Mutational study of a nanobody designed against an archaeal adenosylmethionine decarboxylase

The starting design was a nanobody that sat across a helical face and an adjoining strand of its target, adenosylmethionine decarboxylase from the TACK group of archaea. All structures were computed, and each statement about binding reflects a prediction for the modelled interface, with nothing measured.

Target sequence: MNSEIRPKEVQIIAELYDVTEKEILDSPELMRKFLLEVAGAASEGAFHVHVHEFEPYGLSGFLMTGDGYVAIHTWPEHCYATVNIVSFSNPEWPWTVYKVVAGLLKPRQQNAVEIKSGLDFS

Starting nanobody, numbered sequentially along the chain: QVQLQESGGGLVQPGGSLRLSCAASGRIDNVLTSSWFRQAPGKEREFVAVALGLKGATFYADSVQGRFTVSRDDAKNTVYLQMNSLKPEDTAVYYCAISAIIEENSSKQYWGQGTQVTVSA

Predicted starting complex, target first:
């Protein structure tokens, strides 16, 4: 079994194009509920959610937990969002969260990249 | 001290159906998600399905998409999993989980004890 090498951090960086659930992209209240439900789907314990509003459109949403964090930035006028998902503990966690994020926003096209860090300490 | 208890598991032939239920022993307020996981012998626990409050959204693992349906009844703190077109690879112990806000900035996951589902010819 070759399962002893685990990264210290796994990150997903993604773009979501043609987001069909458009209301979430420009409602601070829906974005907050979105991030809370992401936290509930992926982890337990203490969390912090913050949503920043831009003029005339767009939000930045942040979720911090003990196991990792999520940042999302929206361009509602383009039905577009970027998302960063980072785990400090479970390397499967970012993909689990990503499935939830993408499933809630329902983009018609998406691109995602995984980055694993801290492999040389094993 | 709320406990979750699954029911509805059992032995079924391939192609068959089962409906799992999960009930809480007490009230859980501020539910965020209601989920199902499963664990086959010798494997890690894996995600099966989740029901969210936001827009009534549901997600499924690729392996069960189109065959399983998750639902929740927050008034009863009950979670359901309808499993259709069952395959031998669906054999596992199935666990329900409910995530809820317990303080202004904290959540808790409640877990059931599991119910066995066995699909064999």
């Amino acid at each position: 079994m070759n399962s002893e090498i685990r990264p210290k951090e796994v990150q997903i960086i993604a773009e979501l194009y043609d987001v069909t659930e458009k209301e979430i992209l420009d409602s601070p209240e829906l974005m907050r509920k979105f991030l809370l439900e992401v936290a509930g789907a992926a982890s337990e314990g203490a969390f912090h959610v913050h949503v920043h509003e831009f003029e005339p459109y767009g939000l930045s949403g942040f979720l911090m937990t003990g196991d990792g964090y999520v940042a999302i930035h929206t361009w509602p006028e383009h039905c577009y969002a970027t998302v960063n998902i980072v785990s400090f503990s479970n390397p499967e966690w970012p993909w689990t969260v990503y499935k939830v994020v993408a499933g809630l926003l329902k983009p018609r096209q998406q691109n995602a990249v995984e980055i694993k860090s801290g492999l040389d300490f094993s | 001290q709320v406990q979750l208890q699954e029911s509805g598991g059992g032995l079924v032939q391939p192609g068959g159906s089962l409906r799992l239920s999960c009930a809480a022993s007490g009230r859980i307020d501020n539910v965020l998600t209601s989920s199902w996981f499963r664990q086959a012998p010798g494997k890690e626990r894996e995600f099966v399905a989740v029901a969210l409050g936001l827009k009534g959204a549901t997600f499924y693992a690729d392996s069960v998409q189109g065959r399983f349906t998750v639902s929740r009844d927050d008034a009863k703190n009950t979670v359901y999993l309808q499993m259709n077109s069952l395959k031998p690879e669906d054999t596992a112990v199935y666990y329900c989980a409910i995530s809820a806000i317990i303080e202004e900035n904290s959540s808790k996951q409640y877990w059931g004890q599991g119910t066995q589902v066995t699909v064999s010819a």

The nanobody's CDR1 lay on the target helix bearing Leu36, Gly40 and Ala41. CDR2 reached target Lys33, Phe34, Glu37 and Leu104, while CDR3 made backbone hydrogen bonds with target Gly45 and Phe47. Each trial mutated the nanobody and was compared with the reference, the best design up to that point.

The first trial combined S99R and I101T in CDR3, where Ser99 rested on target Gly40 and Ile101 grazed target Leu36. Predicted binding was reduced. Arg99 added contacts with target Glu44, Phe47 and the Ser43 backbone, and Thr101 still grazed Leu36. These contacts did not explain the loss, and neither mutation could be blamed alone.

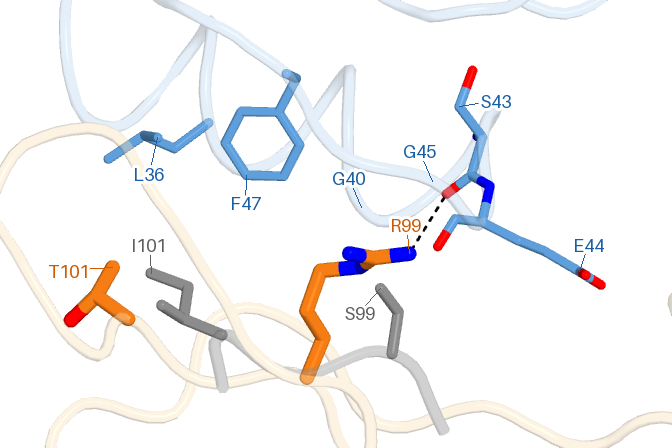
S99R and I101T near target Leu36, Gly40, Glu44 and Phe47, with old side chains gray, new ones orange and target residues blue. Throughout, dashed lines are the polar contacts of just the one model drawn; the text goes by what most predictions agree on, which may be fewer bonds.

S106A altered a CDR3 serine that only brushed target Gly45, Ala46 and Phe47. It was predicted to be tolerated. Alanine sat just as loosely, suggesting that the hydroxyl contributed little.

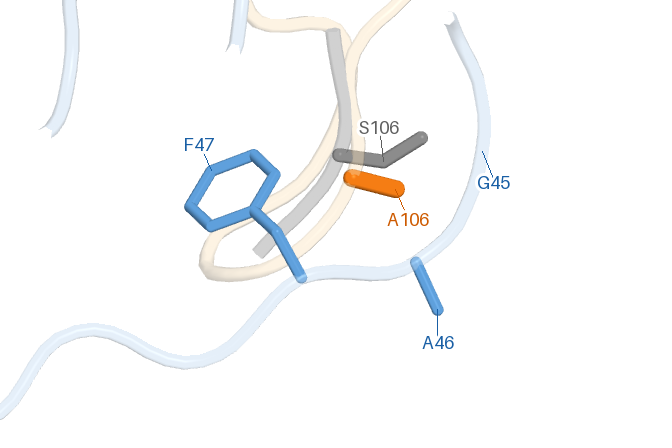
S106A beside target Gly45, Ala46 and Phe47.

In CDR2, L54P replaced a leucine that lay against target Lys33 and Phe34 and hydrogen-bonded to Glu37 through its backbone. The mutation was predicted to be severely damaging, and no reliable complex emerged. Proline lacks an amide hydrogen and restricts the backbone, so it probably disrupted that bond and the loop's shape.

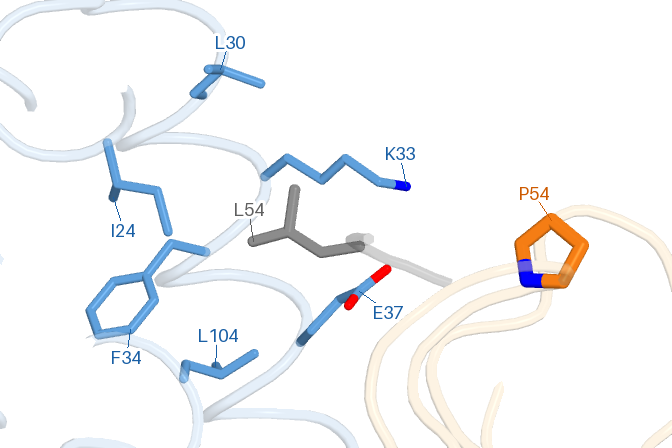
L54P, laid onto the reference pose, near target Lys33, Phe34 and Glu37.

L54M put methionine at the same contact with target Lys33 and Phe34. Predicted binding was essentially unchanged. Methionine kept the packing and the backbone bond, as would suit a flexible, nonpolar side chain of similar size.

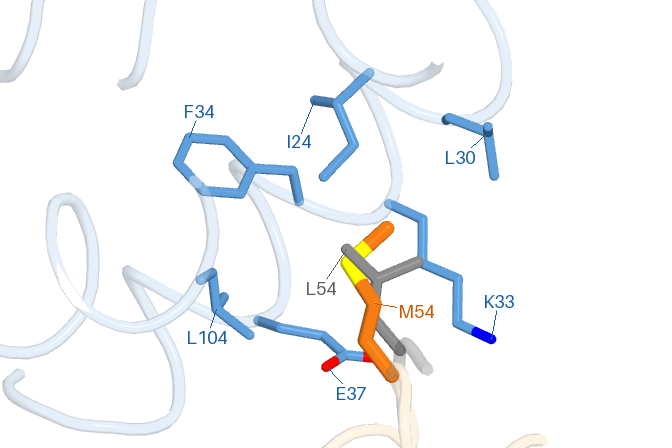
L54M among target Ile24, Lys33, Phe34 and Leu104.

S107Y enlarged a CDR3 residue that touched target Phe47 and paired with the Gly45 backbone. No appreciable change in affinity was expected. Tyrosine retained the Phe47 contact and also bonded to the Gly45 backbone, so the site apparently had room for a ring without rewarding it.

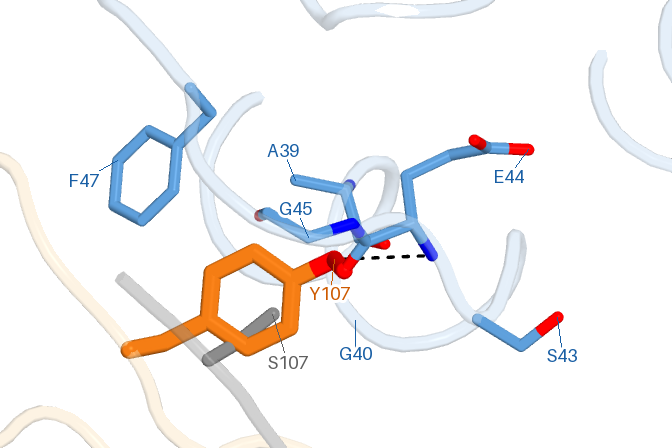
S107Y near target Gly45 and Phe47.

L54E introduced an acid where leucine met target Lys33 and Phe34. This was expected to reduce affinity, and the complex could not be modelled with confidence. A carboxylate was probably ill suited to a largely nonpolar site that also bordered target Glu37.

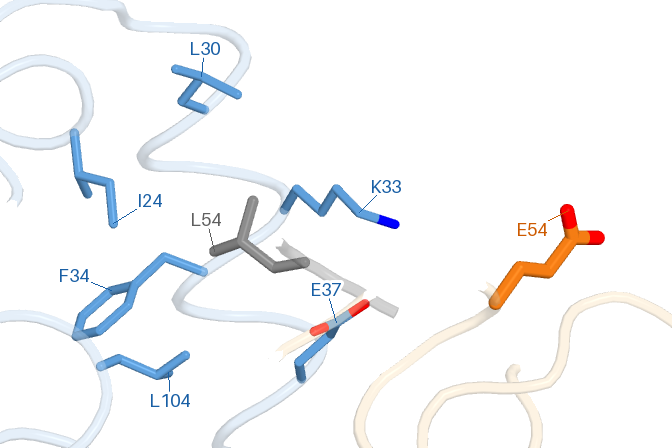
L54E, laid onto the reference pose, near target Lys33, Phe34 and Glu37.

In CDR1, T33D replaced a threonine that nestled against target Gly40 and Ala41 and hydrogen-bonded to the Gly40 backbone. Predicted binding fell sharply, leaving no dependable pose. Aspartate cannot ordinarily donate a hydrogen bond as a hydroxyl does, and it would bring charge close to target Glu37.

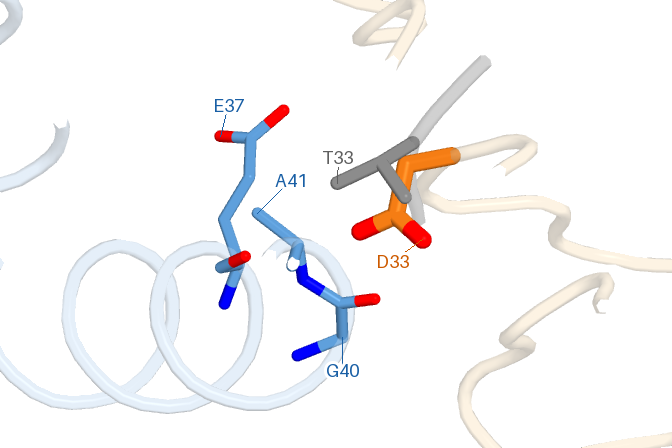
T33D beside target Glu37, Gly40 and Ala41.

T33L exchanged that threonine, with its bond to target Gly40, for a larger nonpolar residue. It was predicted to be highly damaging, and the nanobody's placement became uncertain. Leucine lacked the hydroxyl and may have been too bulky so near the helix.

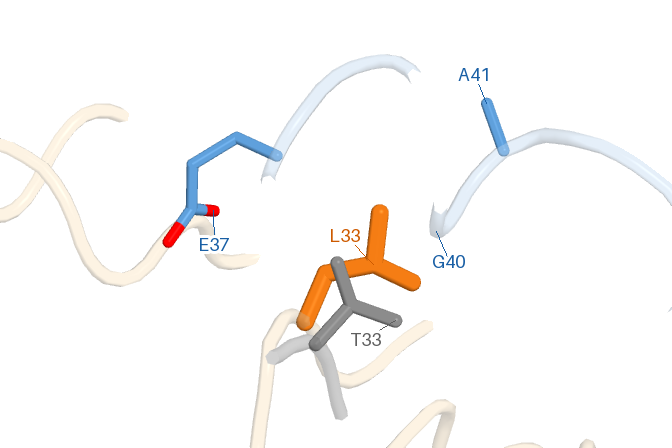
T33L next to target Glu37, Gly40 and Ala41.

L32F changed the neighbouring leucine, which rested on target Leu36 and Gly40. A large loss of affinity was expected, with no credible complex. The rigid ring plausibly did not fit where CDR1 pressed against the helix.

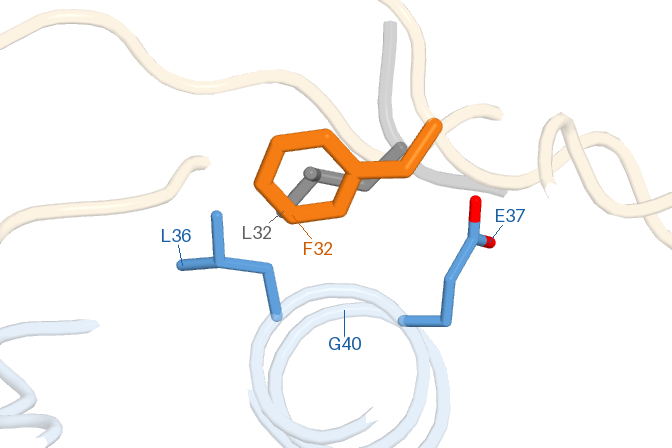
L32F near target Leu36, Glu37 and Gly40.

L32A was then paired with S107T, altering both the leucine on target Leu36 and Gly40 and the serine by target Gly45 and Phe47. Predicted binding was reduced. Thr107 gained hydrogen bonds along the target's Ser43 to Gly45 backbone, but Ala32 no longer reached Leu36, and nanobody Leu54 lost its bond to Glu37. Poorer packing on the helix was a likely cause, although the mutations were not separated.

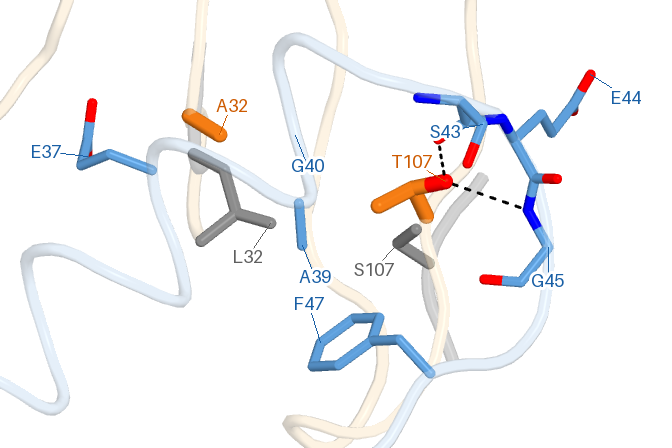
L32A and S107T with target Glu37, Gly40, Gly45 and Phe47.

L52P replaced the CDR2 leucine that leaned on target Leu104. The substitution was predicted to be strongly damaging and gave no trustworthy pose. Proline probably both removed a hydrophobic contact and distorted the loop.

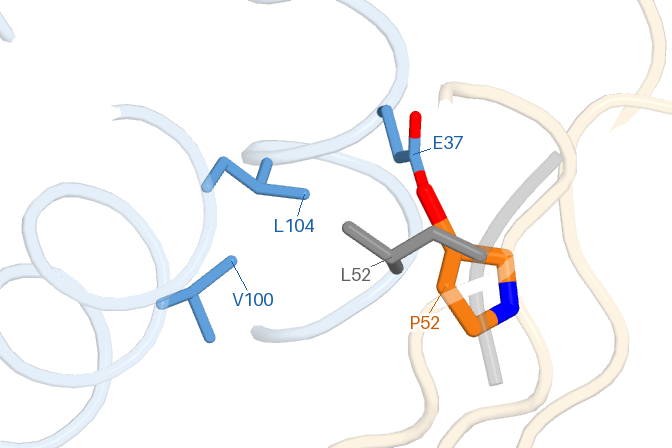
L52P near target Glu37, Val100 and Leu104.

T33I kept the branched shape of the threonine bonded to target Gly40 but removed its hydroxyl. Predicted binding was greatly reduced, again without a reliable complex. Together with aspartate and leucine, this suggested that the position needed a small hydrogen-bond donor.

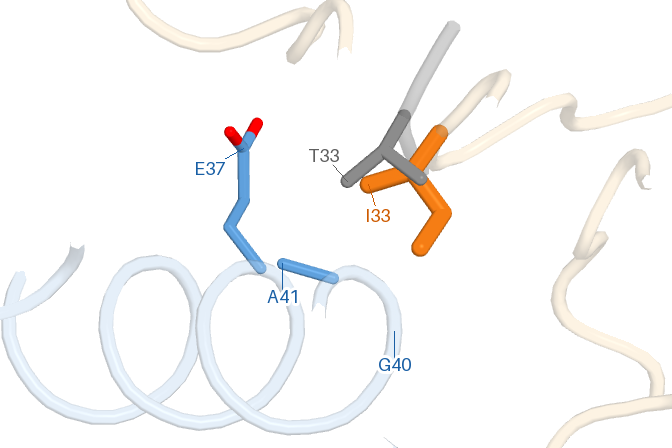
T33I beside target Glu37, Gly40 and Ala41.

N105D and S107A were introduced together, at CDR3 residues whose backbones paired with target Phe47 and Gly45, respectively. The combination was predicted to be advantageous and became the reference. The pairing slid along the target by two residues, so that Asp105 bonded to and lay against Val49, and Ala107 did likewise with Phe47. The nanobody framework also made new contacts, Phe37 with target Ala42 and Arg45 with target Asn90. The new register probably seated the nanobody better, but neither mutation could be credited individually.

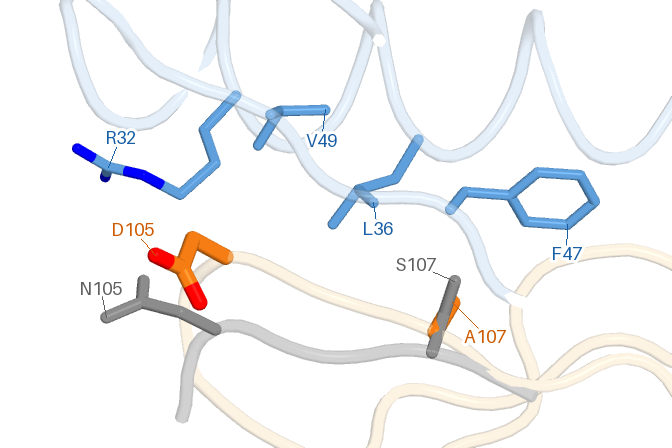
N105D and S107A near target Phe47 and Val49, with the old binder laid onto the new pose.

On this background, G53E added a side chain to a CDR2 glycine that now only skimmed target Glu37. It was expected to enhance affinity and was carried forward. Glu53 formed a salt bridge with target Lys33 and a backbone bond to Glu37, despite the latter's like charge. Those contacts, or a less flexible loop, may have accounted for the gain.

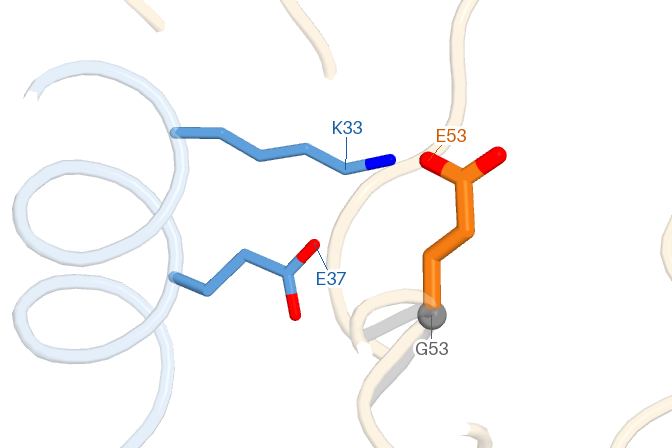
G53E with target Lys33 and Glu37.

S106T modified a serine that, in the shifted pose, lay against target His48. Predicted binding stayed about the same, and the mutation was not kept. Threonine hydrogen-bonded to His48, but nanobody Gln109 lost its bond to target Gly40, perhaps offsetting the benefit.

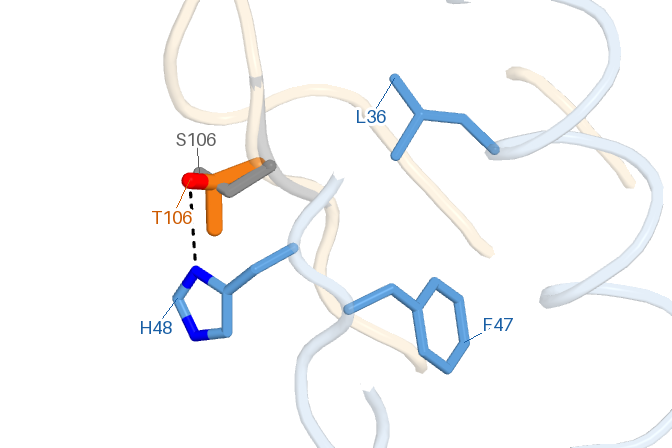
S106T near target Phe47 and His48.

E53N and S106M jointly replaced the glutamate bridging to target Lys33 and the serine on target His48. The pair was predicted to be tolerated, leaving the reference in place. Asn53 kept the backbone bond to Glu37 without the salt bridge, and Met106 rested on His48. Unless methionine compensated, the earlier gain at position 53 probably owed more to backbone bonding or loop shape than to charge.

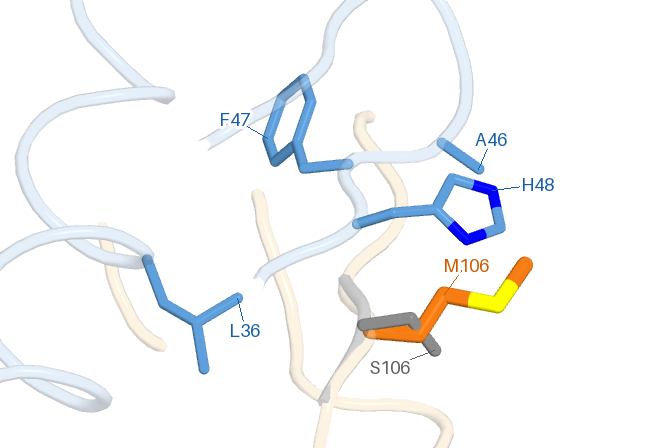
S106M near target Ala46, Phe47 and His48.

Q109L replaced a CDR3 glutamine that bonded to the backbone at target Gly40 and Gly45 and touched Phe47. Its expected effect on affinity was negligible, and it was not retained. Leucine lost those bonds but lay against target Glu44 and Phe47, so packing apparently substituted for them.

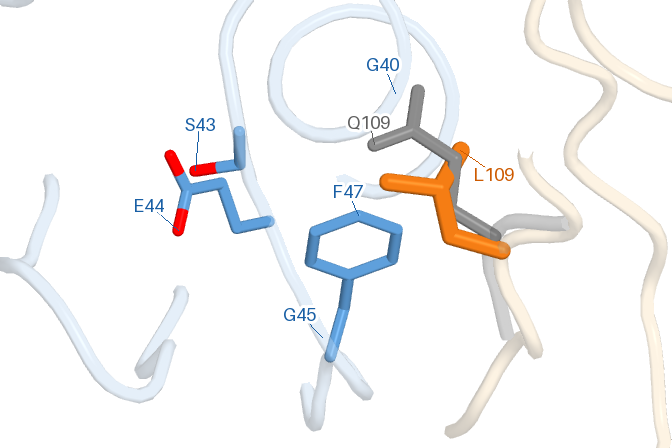
Q109L among target Gly40, Glu44, Gly45 and Phe47.

I101R placed a long, basic side chain where isoleucine made only glancing contact with target Leu36. Predicted binding was improved, and the variant became the reference. Arg101 packed against Leu36 and formed a salt bridge with target Glu29, which presumably outweighed repulsion from target Arg32. Its reach may have mattered, since neither isoleucine nor threonine had engaged this site closely.

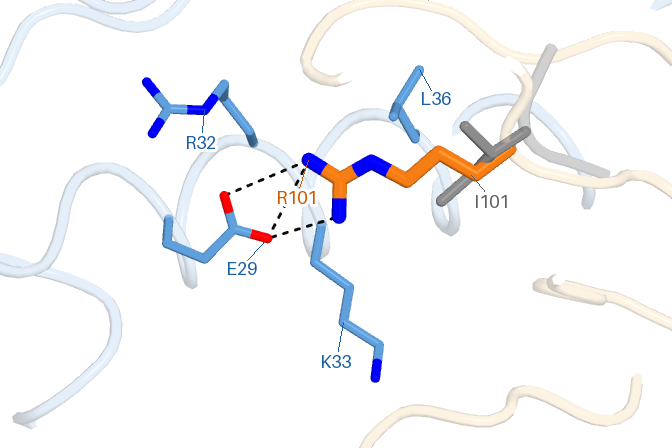
I101R with target Glu29, Arg32 and Leu36.

The best design overall carried G53E, I101R, N105D and S107A. Its interface was modelled with confidence, and its predicted binding was far better than that of the starting design.

Final nanobody: QVQLQESGGGLVQPGGSLRLSCAASGRIDNVLTSSWFRQAPGKEREFVAVALELKGATFYADSVQGRFTVSRDDAKNTVYLQMNSLKPEDTAVYYCAISARIEEDSAKQYWGQGTQVTVSA

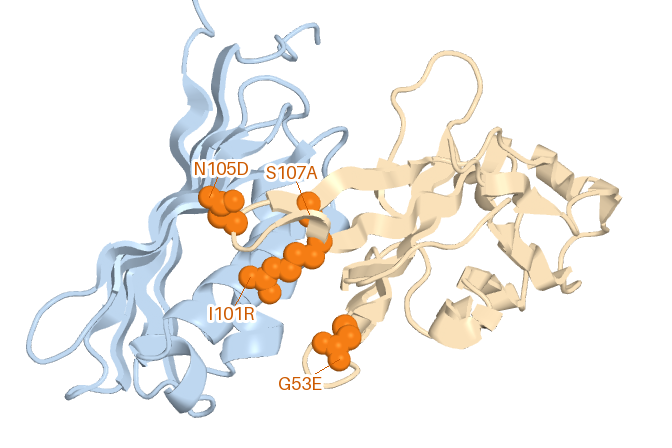
The final complex, with the target pale blue, the nanobody pale orange and side chains differing from the start as orange spheres.

Taken together, the predictions favored a close fit to the target helix running from Lys33 to Ala41. On the nanobody, this meant leucine at 32, the small hydroxyl-bearing threonine at 33, leucine at 52 against target Leu104, and leucine or methionine at 54 against target Phe34. They also favored CDR3 backbone pairing with target Phe47 and Val49, obtained with Asp105 and Ala107 together, and an arginine at 101 long enough to reach target Glu29. Glutamate was preferred to glycine at 53, where asparagine also appeared to serve, while positions 106 and 109 accepted polar or nonpolar side chains. The changes to avoid were an aromatic ring at 32, acidic or larger nonpolar residues at 33, proline at 52 or 54, and an acid at 54.